# Reading an Interface: Designing a Helical Binder Against an Acidic Groove

The residue to notice first is Trp111 of the target, a broad aromatic side chain in a helical surface otherwise rich in acid. The target is the Hemerythrin HHE cation binding domain protein from Sphaerotilaceae. Around Trp111, its helices present Asp108, Asp115, Glu118, Asp136, Glu140 and Glu151, with a greasy strip of Ala141, Ile144, Ala147 and Leu148 between them. Arg104 is a positive exception.

Target sequence: MSNGSLQALHARASSRARPETSEALSPMEVLDADHRQMVVMLAKLGSLVDAGNDLSAQPMRALALEVHGFFGEHARRHHADEEQHIFPDLLNSSDASVRAHAERLQQDHRWLEQDWLELAPSISCVADGIGGIDEDMLREAIGIFTALYQEHIVLEESIAYPEARRAQAAAEAGRALRRATALAEASTG

The binder is a 94-residue minibinder made of helices. Its fifth helix supplies most of the contacts: Phe86 and Phe87 cover the greasy strip, His83 meets Trp111 and Asp115, and Arg82 pairs with Glu140. From the first helix, Phe18 rests on Ile144 and Lys21 pairs with Glu140.

Starting binder sequence: MTRLEEEIEAQSEEIDEFLAKLAESGGLPDALEEIADAYDDDELREIAEEVEDSDDDDEIVRLLRRFVVRLAERQGSLAGARHELFFSVMRAAQ

Predicted structure:
């Protein structure tokens, strides 16, 4: 029997399951990392319709499979995370412009998720090596999907995320003030 | 609104090419009606009816330009309006 063999197996499983960095990402760091990955995945999606690329070649089929999995699952979880942890702070803002941005961002999520359902069969066909894809229509659809996603990410990073941070900091400061007041009253009383 | 107007003007040729492709779709009248109903917007409905009644491709493109401009005004986004129009037409054509 060998403890070294069991420990080596455990180490390989742990290495596969987690990044090399040991510290957990904060919720905002996870969301920012998701956006970096989305930018990469949108570029990969666009590559499928670049002039000169052979969609039947293994690199393109592998790329199609990768983007299919990403937009079909991970992107939807990212949208849900924002709707749970970011957008409520904006929807509760006293600033009508901030509330309007949040409403548009929620609508964007619905549109992007529905659009992906329209794109996904074609992307699956590419991944499977199935012919008969209308490449001109796919190129137009990918371009429109990408443009909306890019505008969406810019709006989130330039307005929504900073506003959510400001709202969370203000709420935290208010709680700290109430605690300090309560402690001061207890000391005098 | 001023930023939206500038964006539309800057992309005018691209928008017209986009609309010319959509004008050939068999799903166009149904898509326009669906969008107009979703927004409950009388201007969008009027344009959708004019498109349905027209057999002049150049007129249809001009009407679609008015439609996408009005839709972008309702949404505050040209990219959003192009997206909604394009994918609604794709769904209706099936």
């Amino acid at each position: 029997m060998s403890n070294g063999s069991l420990q080596a197996l455990h180490a390989r499983a742990s290495s596969r399951a987690r990044p090399e960095t040991s510290e957990a990402l904060s919720p905002m760091e996870v969301l920012d990392a998701d956006h970096r990955q989305m930018v990469v995945m949108l570029a990969k999606l666009g590559s499928l319709v670049d002039a000169g690329n052979d969609l039947s070649a293994q690199p393109m089929r592998a790329l199609a499979l990768e983007v299919h999995g990403f937009f079909g699952e991970h992107a939807r979880r990212h949208h849900a995370d924002e709707e749970q942890h970011i957008f409520p702070d904006l929807l509760n803002s006293s600033d009508a412009s901030v509330r309007a941005h949040a409403e548009r961002l929620q609508q964007d999520h619905r549109w992007l998720e529905q659009d992906w359902l329209e794109l996904a069969p074609s992307i699956s066909c590419v991944a499977d090596g199935i012919g008969g894809i209308d490449e001109d229509m796919l190129r137009e659809a990918i371009g429109i999907f990408t443009a909306l996603y890019q505008e969406h990410i810019v709006l989130e990073e330039s307005i929504a995320y900073p506003e959510a941070r400001r709202a969370q900091a203000a709420a935290e400061a208010g709680r700290a003030l109430r605690r300090a007041t309560a402690l001061a009253e207890a000391s005098t009383g | 609104m001023t930023r939206l107007e500038e964006e539309i003007e800057a992309q005018s040729e691209e928008i017209d090419e986009f609309l010319a492709k959509l004008a050939e779709s068999g799903g166009l009248p149904d898509a326009l009606e669906e969008i107009a109903d979703a927004y409950d917007d009388d201007e969008l409905r009027e344009i959708a009816e004019e498109v349905e009644d027209s057999d002049d491709d150049d007129e249809i493109v001009r009407l679609l330009r008015r439609f996408v401009v009005r839709l972008a005004e309702r949404q505050g986004s040209l990219a959003g309006a192009r997206h909604e129009l394009f994918f609604s037409v794709m769904r209706a054509a099936q």

The structures are modelled, and every statement about binding rests on computed interface scores, not on experiment. Each step changes the template, meaning the best design so far. Before reading on from each substitution, try to predict its effect.

## Step 1: A79V

Residue 79 of the binder lies on the fifth helix. In the template it is Ala79, a small side chain that only just reaches the target's Leu148 and Glu151.

A79V yields a binder that, compared with the template, is predicted to grip the target more firmly. Val79 now rests against Ala147, Leu148 and Glu151. The likely reason is size: valine offers more nonpolar surface to the greasy strip. A79V is carried forward.

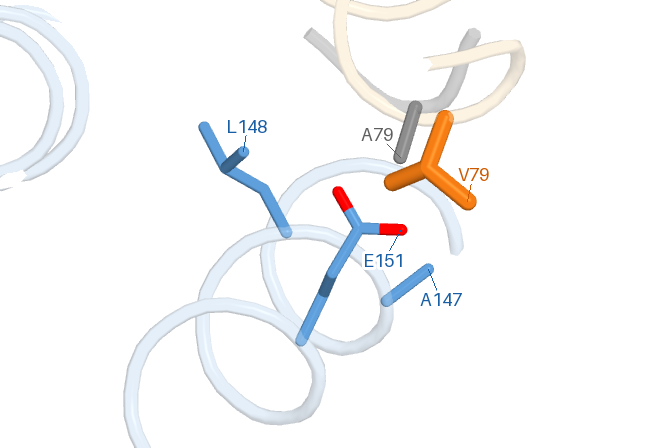
Close-up of A79V, with the old side chain in gray, the new one in orange and the target's Ala147, Leu148 and Glu151 in blue. Here and below, any dashes link polar atoms that lie close in one sampled model; only those that persist from model to model count as bonds in the text.

## Step 2: H83R + F86Y + F87V

All three substitutions fall on the binder's fifth helix. His83 touches the target's Trp111, Asp115, Ile144 and Leu148 and hydrogen-bonds to Asp115. Phe86 covers Met137, Glu140, Ala141 and Ile144, while Phe87 covers Asp115, Glu118, Ala141 and Ile144.

With H83R + F86Y + F87V installed, the model expects an inferior binder. Arg83 gains a salt bridge with Asp115 and a hydrogen bond to Gln114, and Tyr86 hydrogen-bonds to the backbone of Met137. Val87, however, hardly reaches Asp115. The lost aromatic surface at 87 may outweigh the new polar contacts, though the three changes cannot be separated. The template stays as it was.

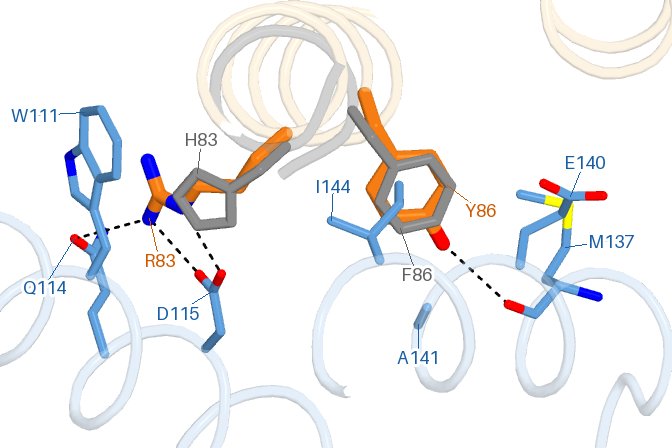
Close-up of H83R and F86Y, with the target's Trp111, Gln114, Asp115, Met137, Glu140, Ala141 and Ile144.

## Step 3: Y39F + S54A + V79A

Tyr39, on the binder's second helix, comes just within reach of the target's Trp111. Ser54, in a loop, has no lasting contact. Val79 is the side chain resting on Ala147, Leu148 and Glu151, and here it returns to alanine.

Adding Y39F + S54A + V79A to the binder should make binding much weaker, by prediction. The model no longer settles on a trustworthy pose, so there are no new contacts to interpret. Trimming Val79 removes nonpolar surface and may contribute, but the joint test cannot assign the blame. The template is unchanged.

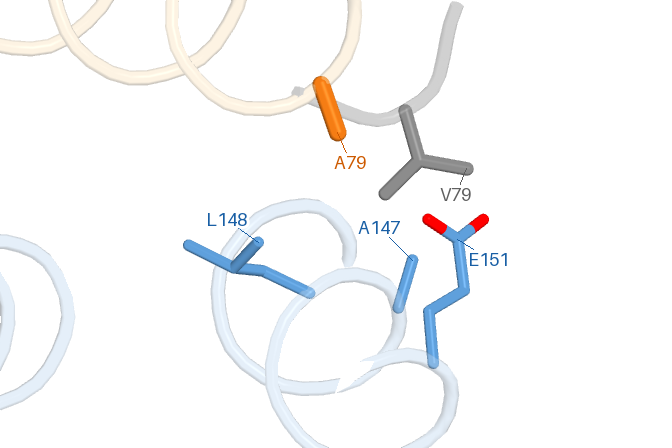
Close-up of V79A, with the target's Ala147, Leu148 and Glu151.

## Step 4: V79A + F87V

Two fifth-helix side chains shrink together. Val79 holds the target's Ala147, Leu148 and Glu151; Phe87 lies over Asp115, Glu118, Ala141 and Ile144.

Carrying V79A + F87V, the binder is probably a much weaker one than the template, according to the model. Ala79 keeps only Ala147, and Val87 just brushes Asp115. Elsewhere, the binder's Arg91 loses Gln114 and Glu118, and its Gln94 loses a hydrogen bond to Glu118. Less nonpolar surface at both positions is a plausible cause, with their shares unknown. Neither change is kept.

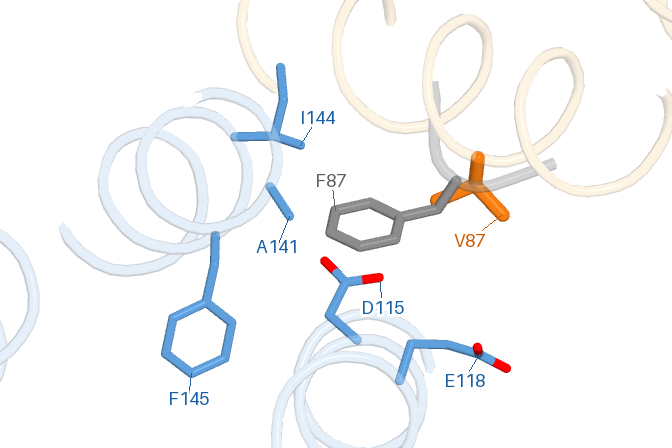
Close-up of F87V, with the target's Asp115, Glu118, Ala141, Ile144 and Phe145.

## Step 5: R91F

Arg91 sits near the end of the binder's fifth helix, where it lies against the target's Gln114 and Glu118.

R91F yields a binder that, compared with the template, is predicted to grip the target far less firmly. No reliable pose emerges, so the replacement's contacts cannot be read. This is a single substitution, so the predicted loss belongs to it. Phenylalanine lacks the positive charge that suits a neighbor such as Glu118, which may be why. Arg91 stays.

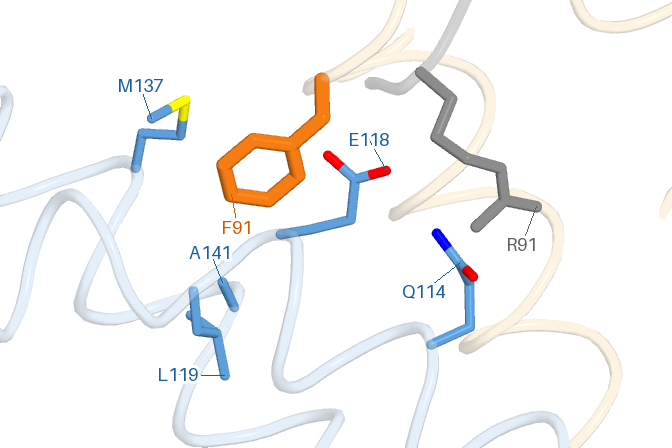
Close-up of R91F, with the target's Gln114, Glu118, Leu119, Met137 and Ala141.

## Step 6: H83F + R91P

His83 touches the target's Trp111, Asp115, Ile144 and Leu148, with a hydrogen bond to Asp115. Arg91, further along the same binder helix, again rests on Gln114 and Glu118.

With H83F + R91P installed, the binder will prove far inferior, if the prediction holds. Again the model gives no dependable pose. Proline tends to disrupt helices, and it also removes the arginine's charge, so R91P is a reasonable suspect. The effect of H83F remains hidden. Both positions revert to the template.

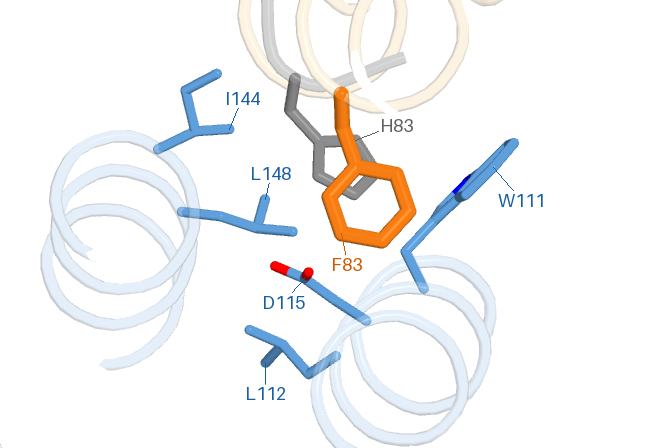
Close-up of H83F, with the target's Trp111, Leu112, Asp115, Ile144 and Leu148.

## Step 7: G80R

Gly80 follows Val79 on the binder's fifth helix. Having no side chain, it makes only slight contact with the target's Arg104, Leu148 and Glu151.

Adding G80R to the binder should make binding no different, by the model's estimate. Yet the contacts change a good deal: Arg80 forms salt bridges with Asp108 and Glu151 and touches Trp111 and Leu148. It also comes close to Arg104, and that like charge may offset the favorable pairs. The template keeps Gly80.

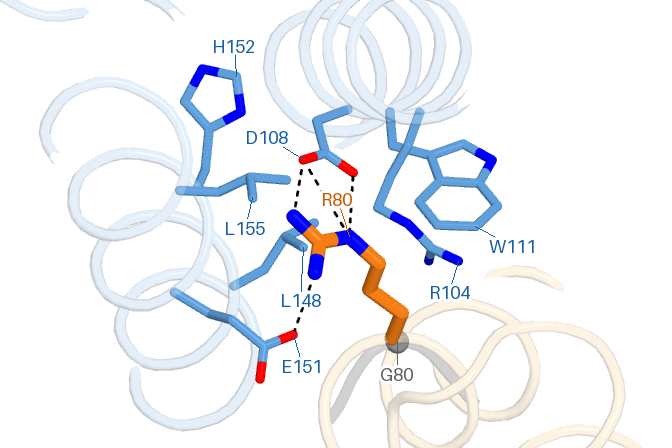
Close-up of G80R, with the target's Arg104, Asp108, Trp111, Leu148, Glu151, His152 and Leu155.

## Step 8: V79F + M90F

Val79 rests on the target's Ala147, Leu148 and Glu151. Met90, lower on the same binder helix, touches Met137.

Carrying V79F + M90F, the binder is probably a weaker one than the template, in the model's view. The whole pose shifts. Phe79 reaches Trp111 and Leu148 but gives up Ala147 and Glu151, while Phe90 spreads over Glu118, Leu119, Met137, Leu138 and Ala141. The binder's Phe18 loses Ile144, and Ser77 loses its hydrogen bond to Glu151. Two bulky rings may be too large to fit without displacing the binder. Val79 and Met90 remain.

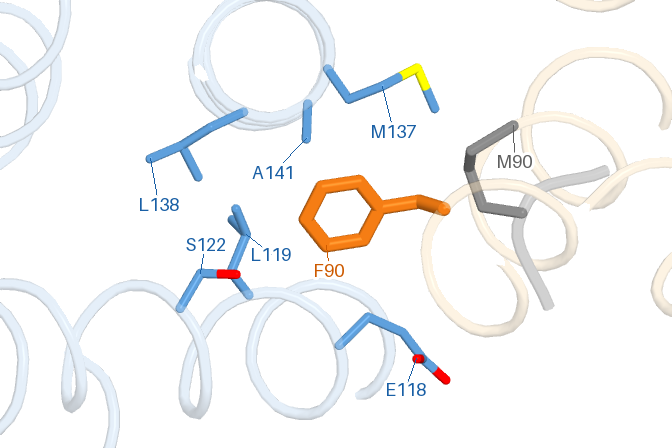
Close-up of M90F, with the target's Glu118, Leu119, Ser122, Met137, Leu138 and Ala141.

## Step 9: F18M + G80R

Phe18, on the binder's first helix, rests on the target's Ile144. Gly80 barely meets Arg104, Leu148 and Glu151.

F18M + G80R yields a binder that, compared with the template, is predicted to grip the target more firmly. Met18 keeps Ile144 and adds Glu140. Arg80 again pairs with Asp108 and Glu151 and touches Trp111, still near Arg104. Since G80R alone made no predicted difference, F18M or the combination may matter, but F18M is never tested by itself. Both substitutions are carried forward.

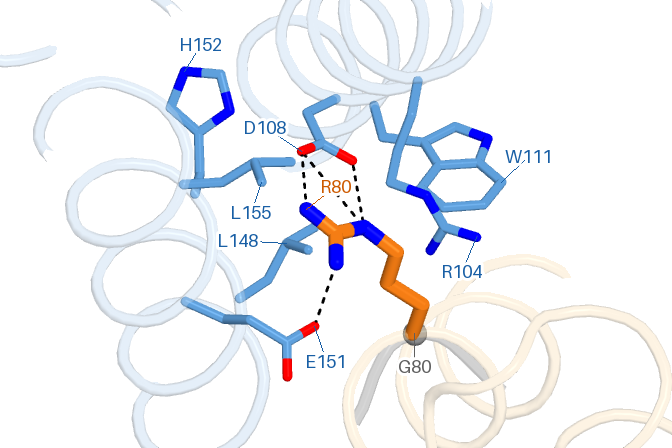
Close-up of G80R, with the target's Arg104, Asp108, Trp111, Leu148, Glu151, His152 and Leu155.

## Step 10: R82A + E84R

Arg82, on the binder's fifth helix, forms a salt bridge with the target's Glu140. Glu84, two residues on, lies against Trp111.

With R82A + E84R installed, the binder is expected to prove far inferior. Ala82 has no lasting contact, whereas Arg84 still lies against Trp111. Losing the charge pair with Glu140 is a likely factor, although the effect of E84R is not isolated. The template keeps Arg82 and Glu84.

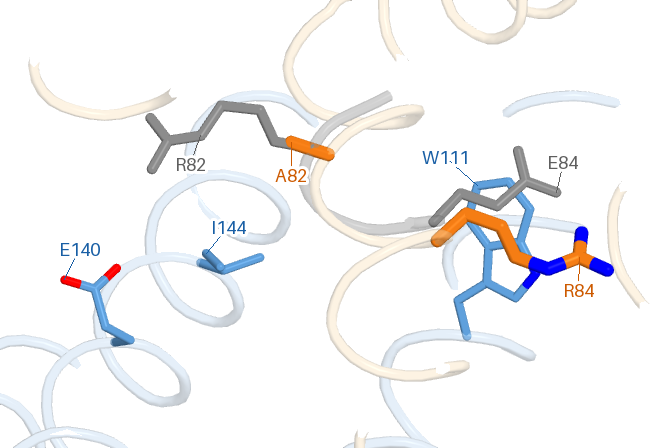
Close-up of E84R and R82A, with the target's Trp111, Glu140 and Ile144.

## Step 11: A23V + E24R + S25Q

These neighbors sit where the binder's first helix runs into a loop. None of Ala23, Glu24 or Ser25 has a lasting contact with the target.

Adding A23V + E24R + S25Q to the binder should make binding tighter, by prediction. Val23 and Arg24 still touch nothing steadily, and Gln25 only grazes Met137. The contacts do not explain the gain, and the three changes cannot be ranked. All three are carried forward.

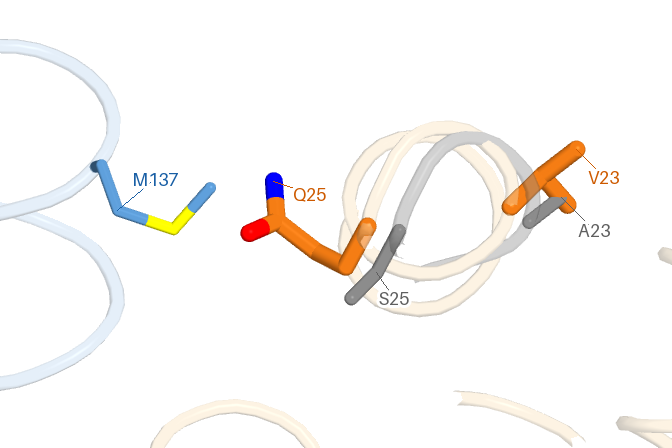
Close-up of S25Q and A23V, with the target's Met137.

## Step 12: R82F

Arg82 returns, this time alone. In the template it keeps its salt bridge with the target's Glu140.

Carrying R82F, the binder is probably a weaker one than the template, the model suggests. Phe82 loses the salt bridge and makes only marginal contact with Ile144. An uncharged ring cannot replace arginine's attraction to an acid, which fits the predicted loss. Arg82 stays.

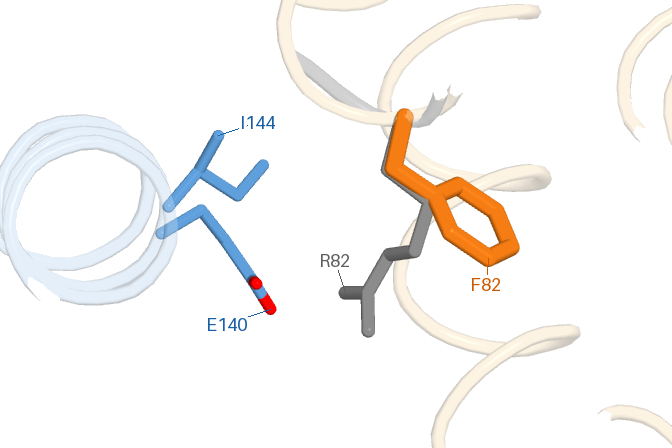
Close-up of R82F, with the target's Glu140 and Ile144.

## Step 13: K21F + R80A + M90H

Lys21, on the binder's first helix, touches the target's Asp136, Met137 and Glu140 and pairs with both acids. Arg80 pairs with Asp108 and Glu151, and Met90 rests on Met137.

K21F + R80A + M90H yields a binder that, compared with the template, is predicted to grip the target about as firmly. Phe21 keeps all three neighbors without the charge pairs, Ala80 keeps only Trp111, and His90 gains Glu118 while holding Met137. Arg82, though unchanged, loses its pair with Glu140. Gains and losses may cancel. The template is retained.

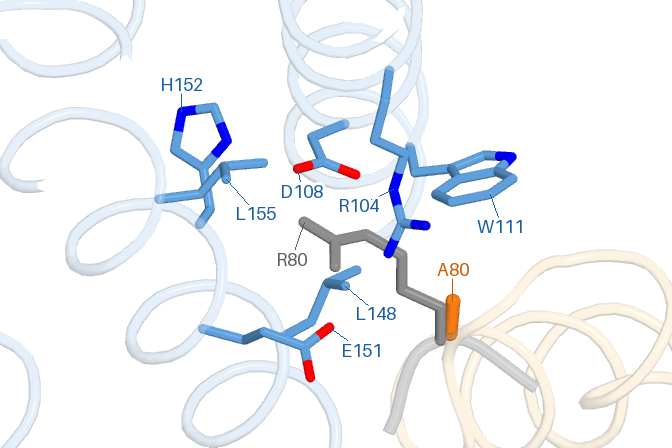
Close-up of R80A, with the target's Arg104, Asp108, Trp111, Leu148, Glu151, His152 and Leu155.

## Step 14: K21D + R82Y + Q94N

Lys21 pairs with the target's Asp136 and Glu140, and Arg82 also pairs with Glu140. Gln94, at the binder's end, hydrogen-bonds to Glu118.

With K21D + R82Y + Q94N installed, the binder will prove far inferior, by prediction. Asp21 sits near Glu140 with the same charge, Tyr82 barely meets Ile144, and Asn94 has no steady contact. Replacing attraction with repulsion at Glu140 is a likely contributor, though the three changes act together. None is kept.

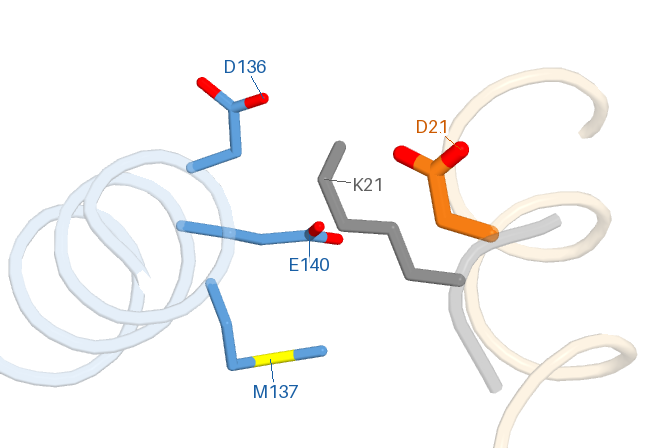
Close-up of K21D, with the target's Asp136, Met137 and Glu140.

## Step 15: R80A + E84Q + Q94T

Arg80 pairs with the target's Asp108 and Glu151, Glu84 lies against Trp111, and Gln94 hydrogen-bonds to Glu118.

Adding R80A + E84Q + Q94T to the binder should make binding no different, the model indicates. Ala80 keeps Trp111, while Gln84 and Thr94 only skim Trp111 and Glu118. His83 also loses Asp115 and Ile144 as packing partners. The contacts thin out without a matching predicted penalty, and they do not explain why. The template stands.

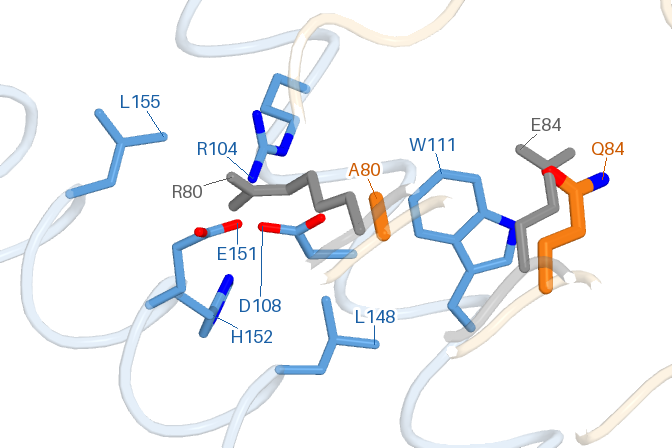
Close-up of R80A and E84Q, with the target's Arg104, Asp108, Trp111, Leu148, Glu151, His152 and Leu155.

## The final design

The best design is the template from Step 11, which carries F18M, A23V, E24R, S25Q, A79V and G80R. It is predicted to bind far better than the starting binder, through a confidently modelled interface.

Final binder sequence: MTRLEEEIEAQSEEIDEMLAKLVRQGGLPDALEEIADAYDDDELREIAEEVEDSDDDDEIVRLLRRFVVRLAERQGSLVRARHELFFSVMRAAQ

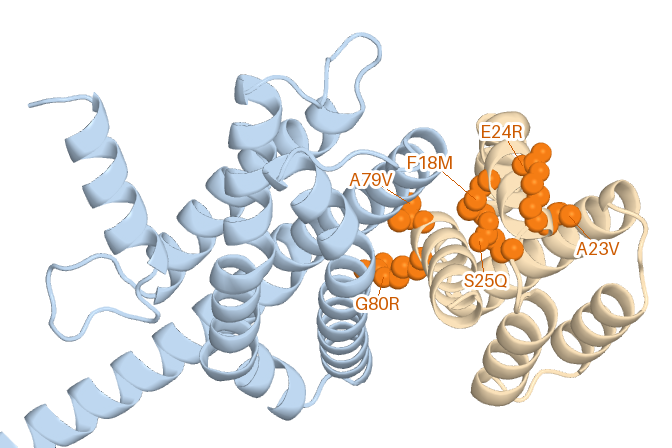
The whole final complex, with the target in pale blue, the binder in pale orange and the side chains that differ from the start as orange spheres.

## What this target wants from a binder

The predictions favor a fifth helix that combines nonpolar surface with positive charge. At binder position 79, facing the target's Ala147 and Leu148, a mid-sized nonpolar side chain does best: valine beats alanine directly, while phenylalanine fares worse in a joint test. Position 87 appears to want phenylalanine over Ala141 and Ile144, since both combinations with valine are predicted to weaken binding.

Positive charge matters most clearly at two places. Arg91, beside Glu118, and Arg82, facing Glu140, each give a predicted loss when replaced singly by phenylalanine. Position 21 tolerates lysine or, in combination, phenylalanine; aspartate appears only in a much weaker combination, so an acid facing Glu140 is best avoided. Arg80 looks optional, because its salt bridges come with a nearby Arg104 and its removal in two combinations costs nothing predicted.

His83 remains the safest choice beside Trp111 and Asp115, though its replacements were never tested alone. The gain from positions 23 to 25 is a reminder that contacts do not account for every prediction.